# Reading a Helical Minibinder Against a MarR-Family Regulator

## The starting design and how it sat

The target was a MarR family winged helix-turn-helix transcriptional regulator from *Acaricomes phytoseiuli*; the sequence used may be one domain of it. The binder was a 63-residue helical minibinder.

Target sequence: MQSYFPADQGVRSVEAGLPDPGEQDLIALASALRVKWEGALLDCLSEGGFPDILPRHGAILAHLIPEGRRATEFSTLSGLSKQKIGMIADELEALGYLTRAPDPSDRRAKLLVPTKRGLSQMRFARSVVESMESGAIGAIGESRFVELKQSLLEIVDLPLEVPENS

Starting binder sequence: SKFYFYYFLDRFQYLVDRNFGDDEIQDRIFRIFEDYYNEYEDEIRRDRDVYRAFRRMYRYYRR

A model of the two together, with the target as the first chain:
């Protein structure tokens, strides 16, 4: 197994040289995790009785809660326009995963609310993700896995200090 | 490296979803995907997980 045998000073992060084979920036690592795990989830959904779920449906289904959410919330969470969210919601409603209902806190607004089939899909998807997490725990240990998730949560919550425009 | 391929797939998925319903734009995005795959096919095929990710992405978005 390759170790920290630096060719020079013994300080990897300050070298600013070529990355070691397993060292990638956080964006690349997050992309690989998302693409691999979402792909596996879609395969499991297809085999588990939800073959009509397509990747775009995740813009709503991944953020849906039993009491429902407004379309603007899905637009914010997914980065898709309200128009695209509306089109995806229409598909999911036609497939029987959600319906539109008045918001109890503001009757002028509508919520996207899961149907019984929507709740079944959400529970199944949750079980698949839990199974994948259990596999990760088996590979790296529970302590490391818990620390990984906690660290990601903290990093996501950090205010970003990015350079101003060039 | 293989992480550039995952980054490409992540961006491809975003672009397809963002342009859902826009057939001409969708066709252009899929041409970019196909051209990229053809350019790097040998390298993509060397990693079974990367190859599978490309196949899944094509399968699910061309359904």

The binder's helix 1 lay along the target helix that runs from I27 to D43. Its F3, Y6 and L9 covered the target's L29, A32 and V35, while its D10 paired with the target's S31 and R34. Where helix 1 ended, the binder's F20 sat among the target's R56, M87, I88 and E91. The binder's helix 3 supplied charge and aromatic rings: D49 faced the target's K36, R56 and R59 faced D43, and Y60 and Y61 rested on P55.

Both the structures and the binding outcomes below were computed; none was measured in an experiment.

Each round tested its mutations on the best design so far, called the baseline.

## Helix 1, the loop and the D43 corner

Round 1 tried R18Y, near the end of the binder's helix 1. Here is the call for R18Y: predicted binding was down, so R18 stayed. The arginine had made only slight contact with the target's G79, L80 and K84. The tyrosine settled against L80, a reasonable partner for an aromatic ring. The contacts therefore do not explain the loss.

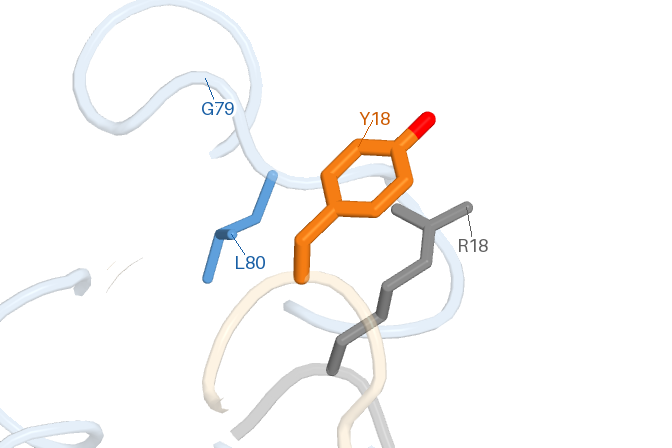
Close-up of R18Y with the target's G79 and L80; the old side chain is gray, the new one orange and the target's residues blue. Only one of the repeated predictions is pictured each time, with dashes for its possible hydrogen bonds; the discussion ignores those that don't recur across predictions.

Round 2 combined Y7F in helix 1 with R56M in helix 3. Once both were made, the predicted interaction with the target was undermined, and the baseline stood. F7 still touched the target's I27, as Y7 had. M56 lay against G39 and D43 but could not keep the arginine's salt bridge with D43. Losing a charged partner for that acid may have hurt, though this round could not separate the two mutations.

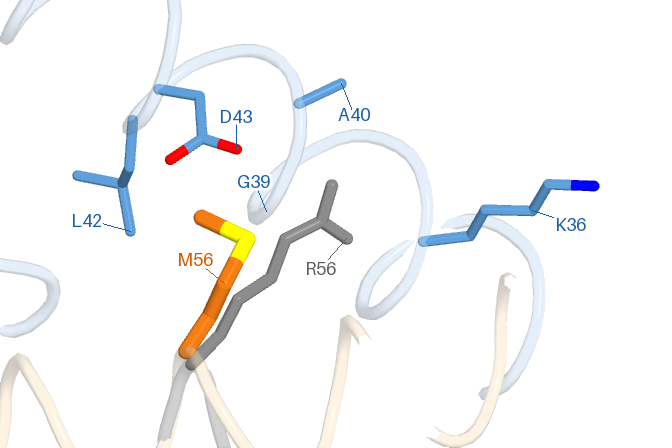
Close-up of R56M with the target's K36, G39, A40, L42 and D43.

Round 3 tried F20I, in the loop after helix 1. With F20I, the binder's predicted engagement was likely preserved, with no clear change, and F20 was retained. I20 still nestled against the target's R56, M87 and I88, losing only E91, and its backbone kept the hydrogen bond to K84. Probably either greasy side chain can fill this site. Elsewhere, the binder's Y60 lost its hydrogen bond to D43 but gained contact with L54.

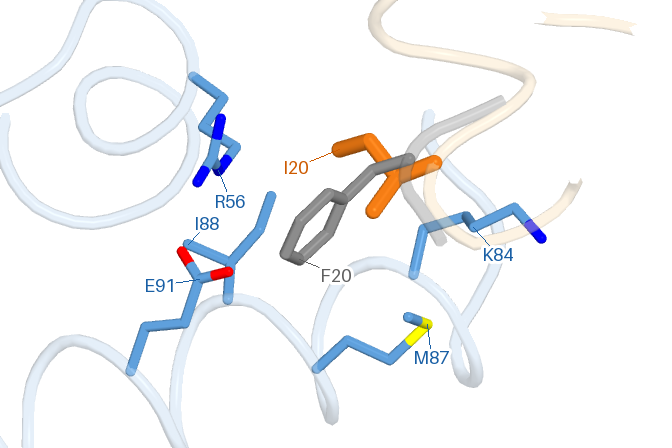
Close-up of F20I with the target's R56, K84, M87, I88 and E91.

Round 4 tried Y6S, in the middle of helix 1. Here is the call for Y6S: predicted binding was down, and Y6 stayed. The tyrosine had spread over the target's A32, V35 and K36; the serine reached only A32. A small polar side chain was probably too short to cover this patch.

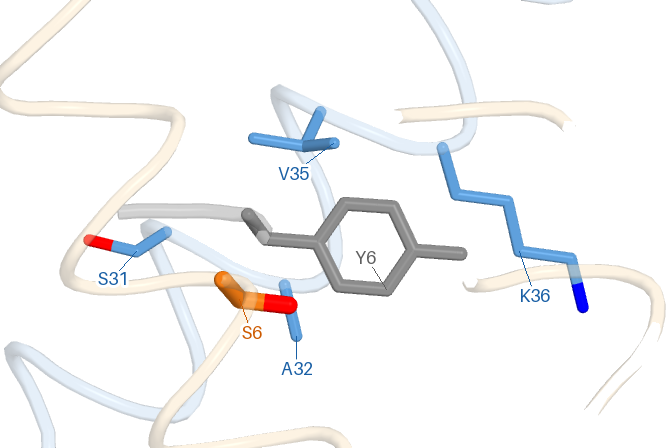
Close-up of Y6S with the target's S31, A32, V35 and K36.

## The binder's first residue and the inner face of helix 1

Round 5 paired S1N, at the start of the chain, with Y14D in helix 1. Once both were made, the predicted interaction was strengthened, and the pair became the new baseline. S1 had only brushed the target's Q24, whereas N1 packed against E23 and hydrogen-bonded to it. Residue 14 had no steady target contact before or after. The asparagine's polar side chain plausibly suited E23, but the gain belongs to the pair.

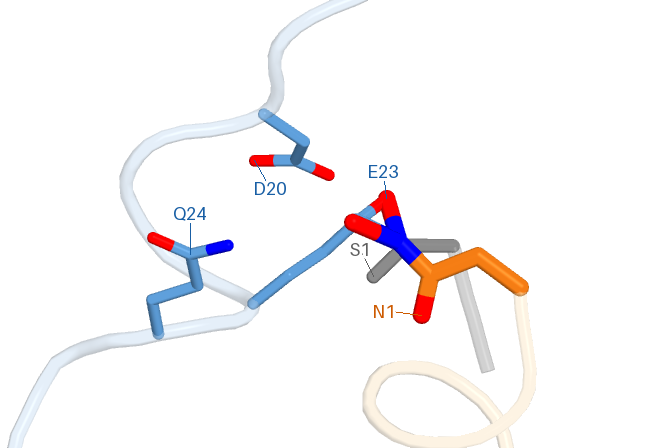
Close-up of S1N with the target's D20, E23 and Q24.

Round 6 joined Y6D in helix 1 with F20Y in the loop. With both in place, the binder's predicted engagement was likely impaired, so neither was kept. D6 touched A32 but gave up V35 and K36, much as serine had. Y20 held most of the F20 site and added a hydrogen bond to the target's E91. The binder's D49 also lost its salt bridge with K36. The lost coverage at position 6 is a plausible cause, but F20Y was not tested alone.

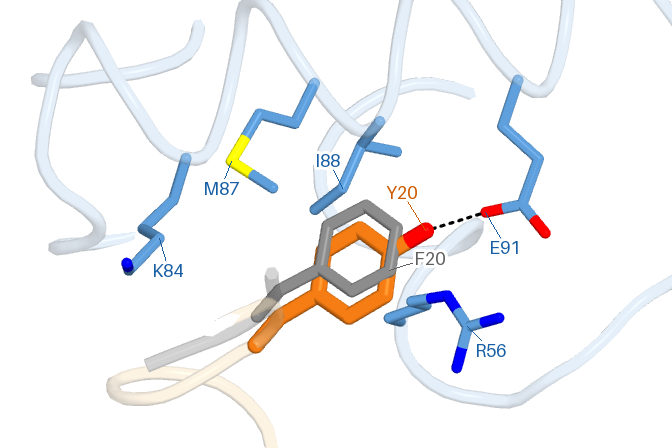
Close-up of F20Y with the target's R56, K84, M87, I88 and E91.

## Helix 2 and the D43 corner again

Round 7 tried Q26Y, in the binder's helix 2. Here is the call for Q26Y: predicted binding was flat, and Q26 stayed. Neither side chain had a steady target contact, which fits the small effect. At a distance, Y60 again exchanged its hydrogen bond to D43 for contact with L54.

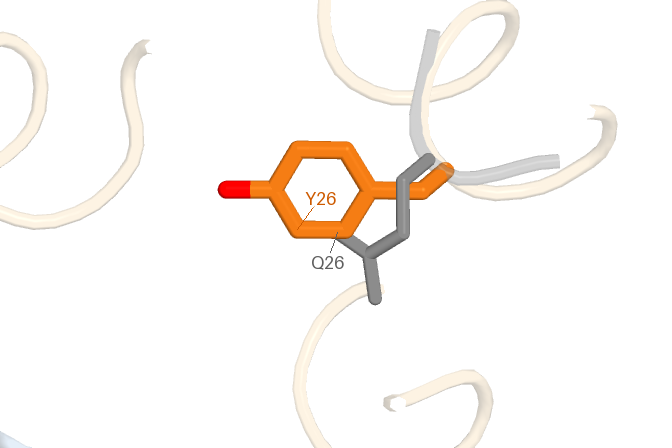
Close-up of Q26Y, where no target residue is close enough to be drawn.

Round 8 returned to helix 3 with R56Q. Once it was made, the predicted interaction was strengthened, and Q56 joined the baseline. The arginine had packed on the target's G39 and formed a salt bridge with D43. The glutamine's side chain stayed on G39, hydrogen-bonded to its backbone, and also hydrogen-bonded to D43. A neutral, polar side chain may suit this corner because it can serve both partners; the methionine of round 2 offered neither bond.

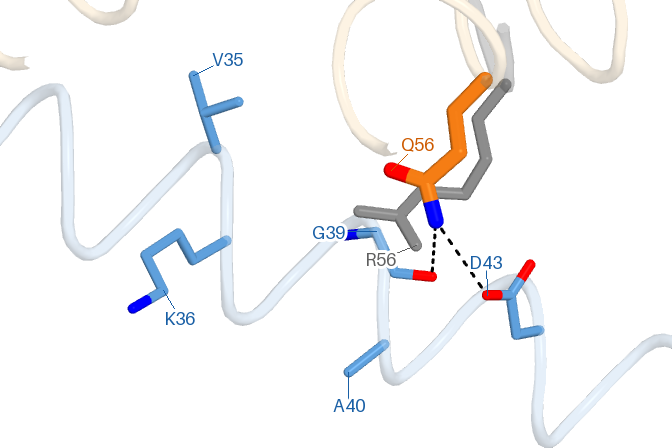
Close-up of R56Q with the target's V35, K36, G39, A40 and D43.

Round 9 tried I32A, in helix 2. With I32A, the binder's predicted engagement was likely preserved, and I32 was retained. The isoleucine had no steady target contact, while the alanine lay against the target's M1 and F5. Such a small side chain probably added too little surface to matter.

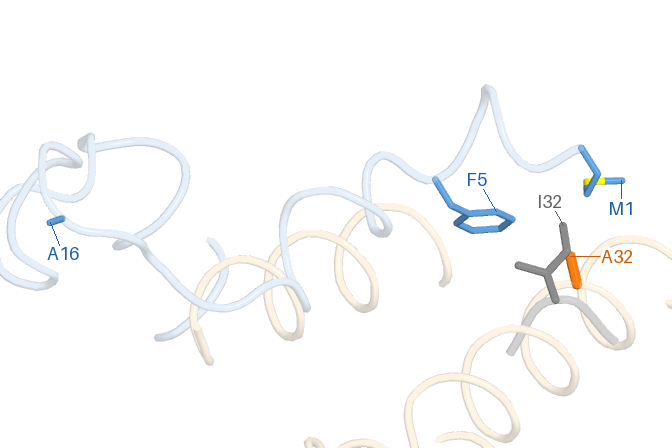
Close-up of I32A with the target's M1, F5 and A16.

## The V35–K36 patch and its neighbors

Round 10 combined Y6D in helix 1 with Y61V in helix 3. Here is the call for the pair: predicted binding was down, and both tyrosines stayed. D6 again kept A32 but lost V35 and K36. V61 lost the tyrosine's packing on P55. The salt bridges from the binder's D49 to K36 and R59 to D43 disappeared too. Losing two aromatic contact surfaces may account for the drop, but their shares cannot be separated.

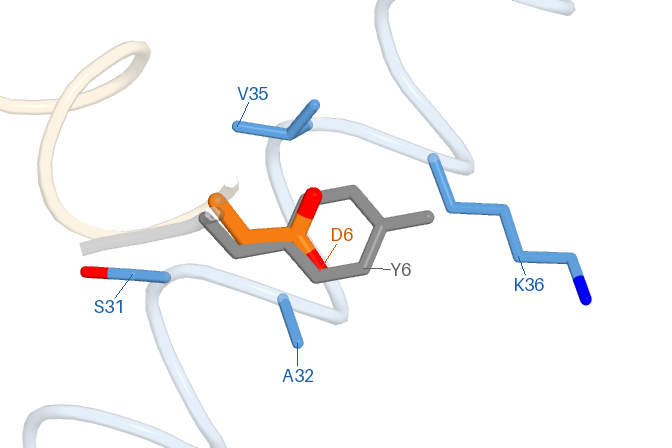
Close-up of Y6D with the target's S31, A32, V35 and K36.

Round 11 tried D10S, in helix 1. Once it was made, the predicted interaction was preserved as in the baseline, and D10 stayed. S10 kept the hydrogen bond to the target's S31 but lost the salt bridge with R34. The binder's D14, carried since round 5, formed a salt bridge with R34 instead, which may have offset the missing charge.

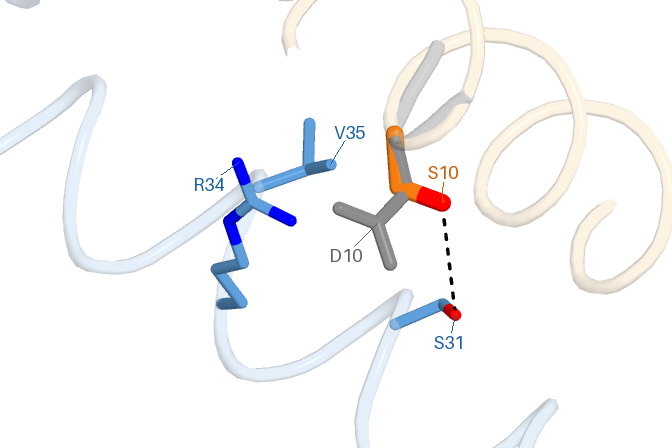
Close-up of D10S with the target's S31, R34 and V35.

Round 12 tried D49S, in helix 3. With D49S, the binder's predicted engagement was likely impaired, so D49 was retained. The aspartate had packed on the target's K36 and formed a salt bridge with it; the serine made only slight contact. An uncharged side chain could not replace that pairing of opposite charges, the likeliest reason for the loss.

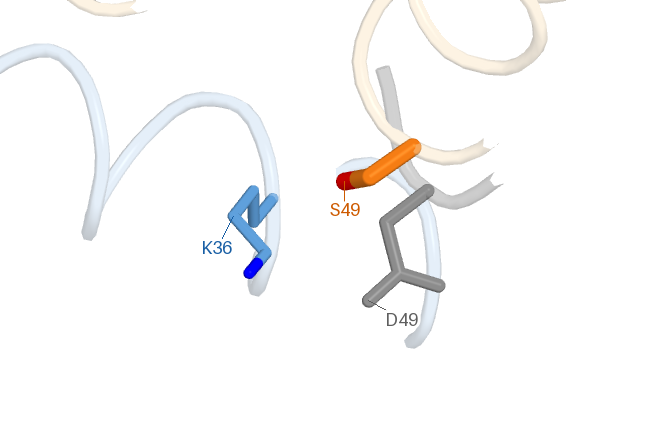
Close-up of D49S with the target's K36.

Round 13 paired L9E with D10N, neighbors in helix 1. Here is the call for the pair: predicted binding was down, and L9 and D10 stayed. E9 still rested on the target's V35, and N10 hydrogen-bonded to S31 and R34 in place of the old salt bridge. Since D10S had been tolerated, the more likely culprit was a charged side chain against greasy V35, though neither mutation was tested alone.

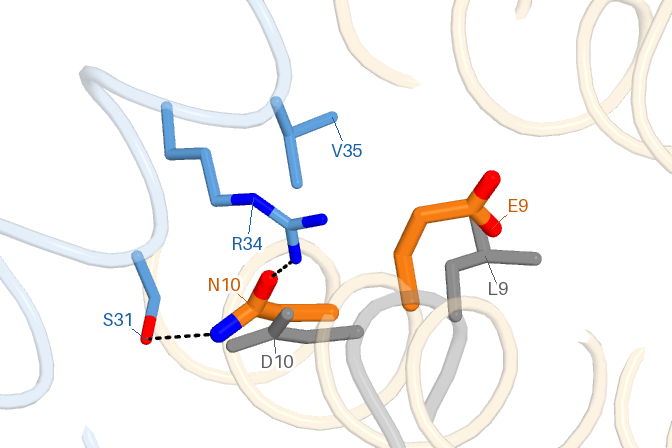
Close-up of L9E and D10N with the target's S31, R34 and V35.

Round 14 tried A53K, in helix 3. Once it was made, the predicted interaction was undermined, and A53 stayed. The alanine had only grazed V35; the lysine packed on V35 and K36, while D49 lost its contact and salt bridge with K36. Placing a second positive charge beside K36 probably disturbed that pairing.

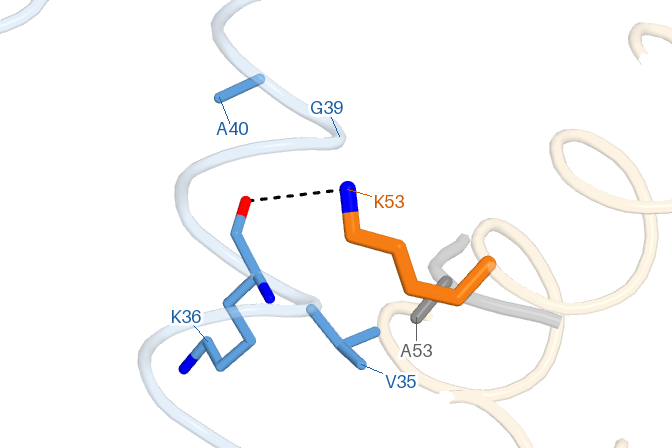
Close-up of A53K with the target's V35, K36, G39 and A40.

## Helix 1 beside I27, then across to V35

Round 15 tested Y7F by itself. With Y7F, the binder's predicted engagement was likely impaired, so Y7 was retained. Y7 had touched the target's P21 and I27; F7 kept only I27, and the whole binder shifted in the model. The two rings differ only by a hydroxyl, so that polar group may help here, but the contacts show no hydrogen bond that would prove it.

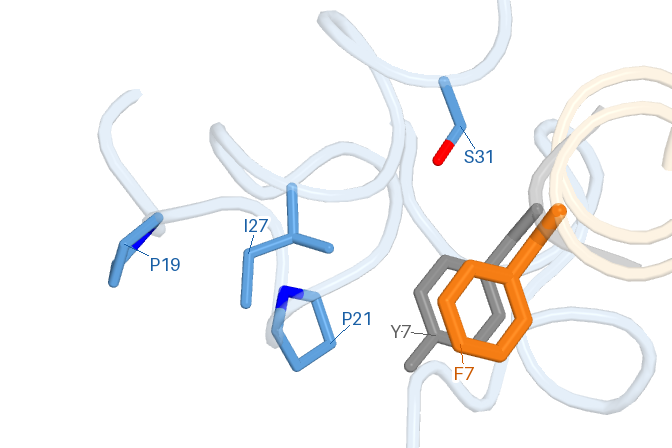
Close-up of Y7F with the target's P19, P21, I27 and S31.

Round 16 combined I32L in helix 2 with R59Q in helix 3. Here is the call for the pair: predicted binding was down, and the baseline stood. Residue 32 had no steady target contact in either form. R59 had formed a salt bridge with the target's D43, while Q59 made no steady contact. The lost charge pairing is a plausible cause, but the mutations were not separated.

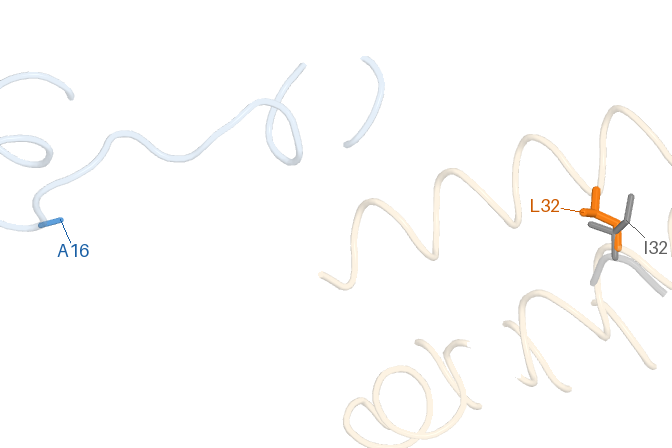
Close-up of I32L with the target's A16.

Round 17 tried Q13M, in helix 1. Once it was made, the predicted interaction was strengthened, and M13 entered the baseline. The glutamine had only skimmed the target's R34, V35 and E38; the methionine packed firmly on all three. Its greasy side chain probably suited V35 better. The gain came even though R59 lost its salt bridge with D43 and Y60 its hydrogen bond to the backbone of L42.

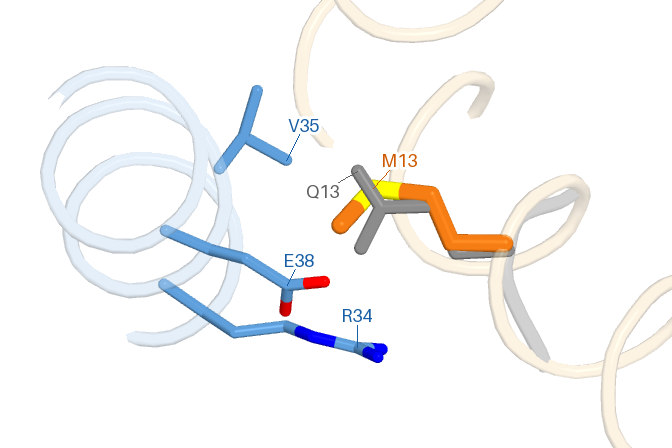
Close-up of Q13M with the target's R34, V35 and E38.

## The finished complex

The best design overall was the one from round 17, carrying S1N, Q13M, Y14D and R56Q. Its predicted binding was far better than the starting design's.

Final binder sequence: NKFYFYYFLDRFMDLVDRNFGDDEIQDRIFRIFEDYYNEYEDEIRRDRDVYRAFRQMYRYYRR

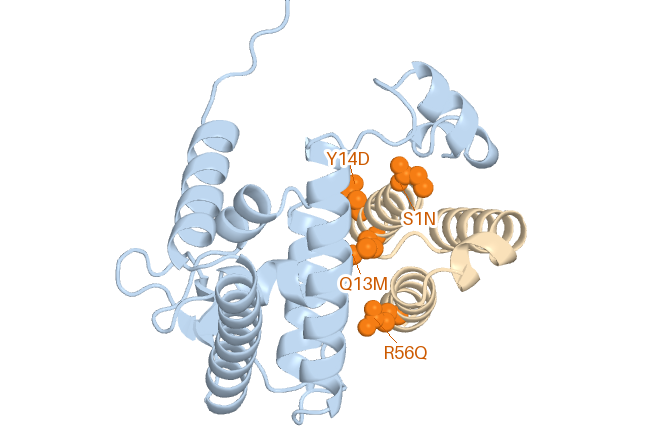
The whole final complex, with the target pale blue, the binder pale orange and the side chains that differ from the start shown as orange spheres.

## What this target wants from a binder

The predictions favor a greasy, well-filled helix 1 over the target's A32–V35 stretch. Tyrosine at binder position 6 did better than serine, and both pairs containing aspartate there also fell. Methionine suited position 13, and leucine at position 9 looks worth keeping, although its glutamate test was coupled. Position 7 favored tyrosine over phenylalanine.

Around that core, charge should match. The predictions favor an acid at position 49 facing the target's K36, and no added lysine at position 53. Position 10 can be aspartate or serine, at least with D14 nearby to meet R34. At position 56, facing G39 and D43, glutamine was favored over arginine. R59 is less certain: its loss coincided with a weaker prediction in one round, yet its salt bridge was also absent from the best design.

In the loop, position 20 needs a greasy side chain, and phenylalanine and isoleucine served about equally. Position 18 favored arginine over tyrosine for reasons the contacts do not show. Asparagine at position 1 and aspartate at position 14 are favored only as a pair. Positions 26 and 32 tolerated the single changes tried, so they offer little leverage.

The main things to avoid are short or charged side chains over V35, and changes that cost K36 its acidic partner.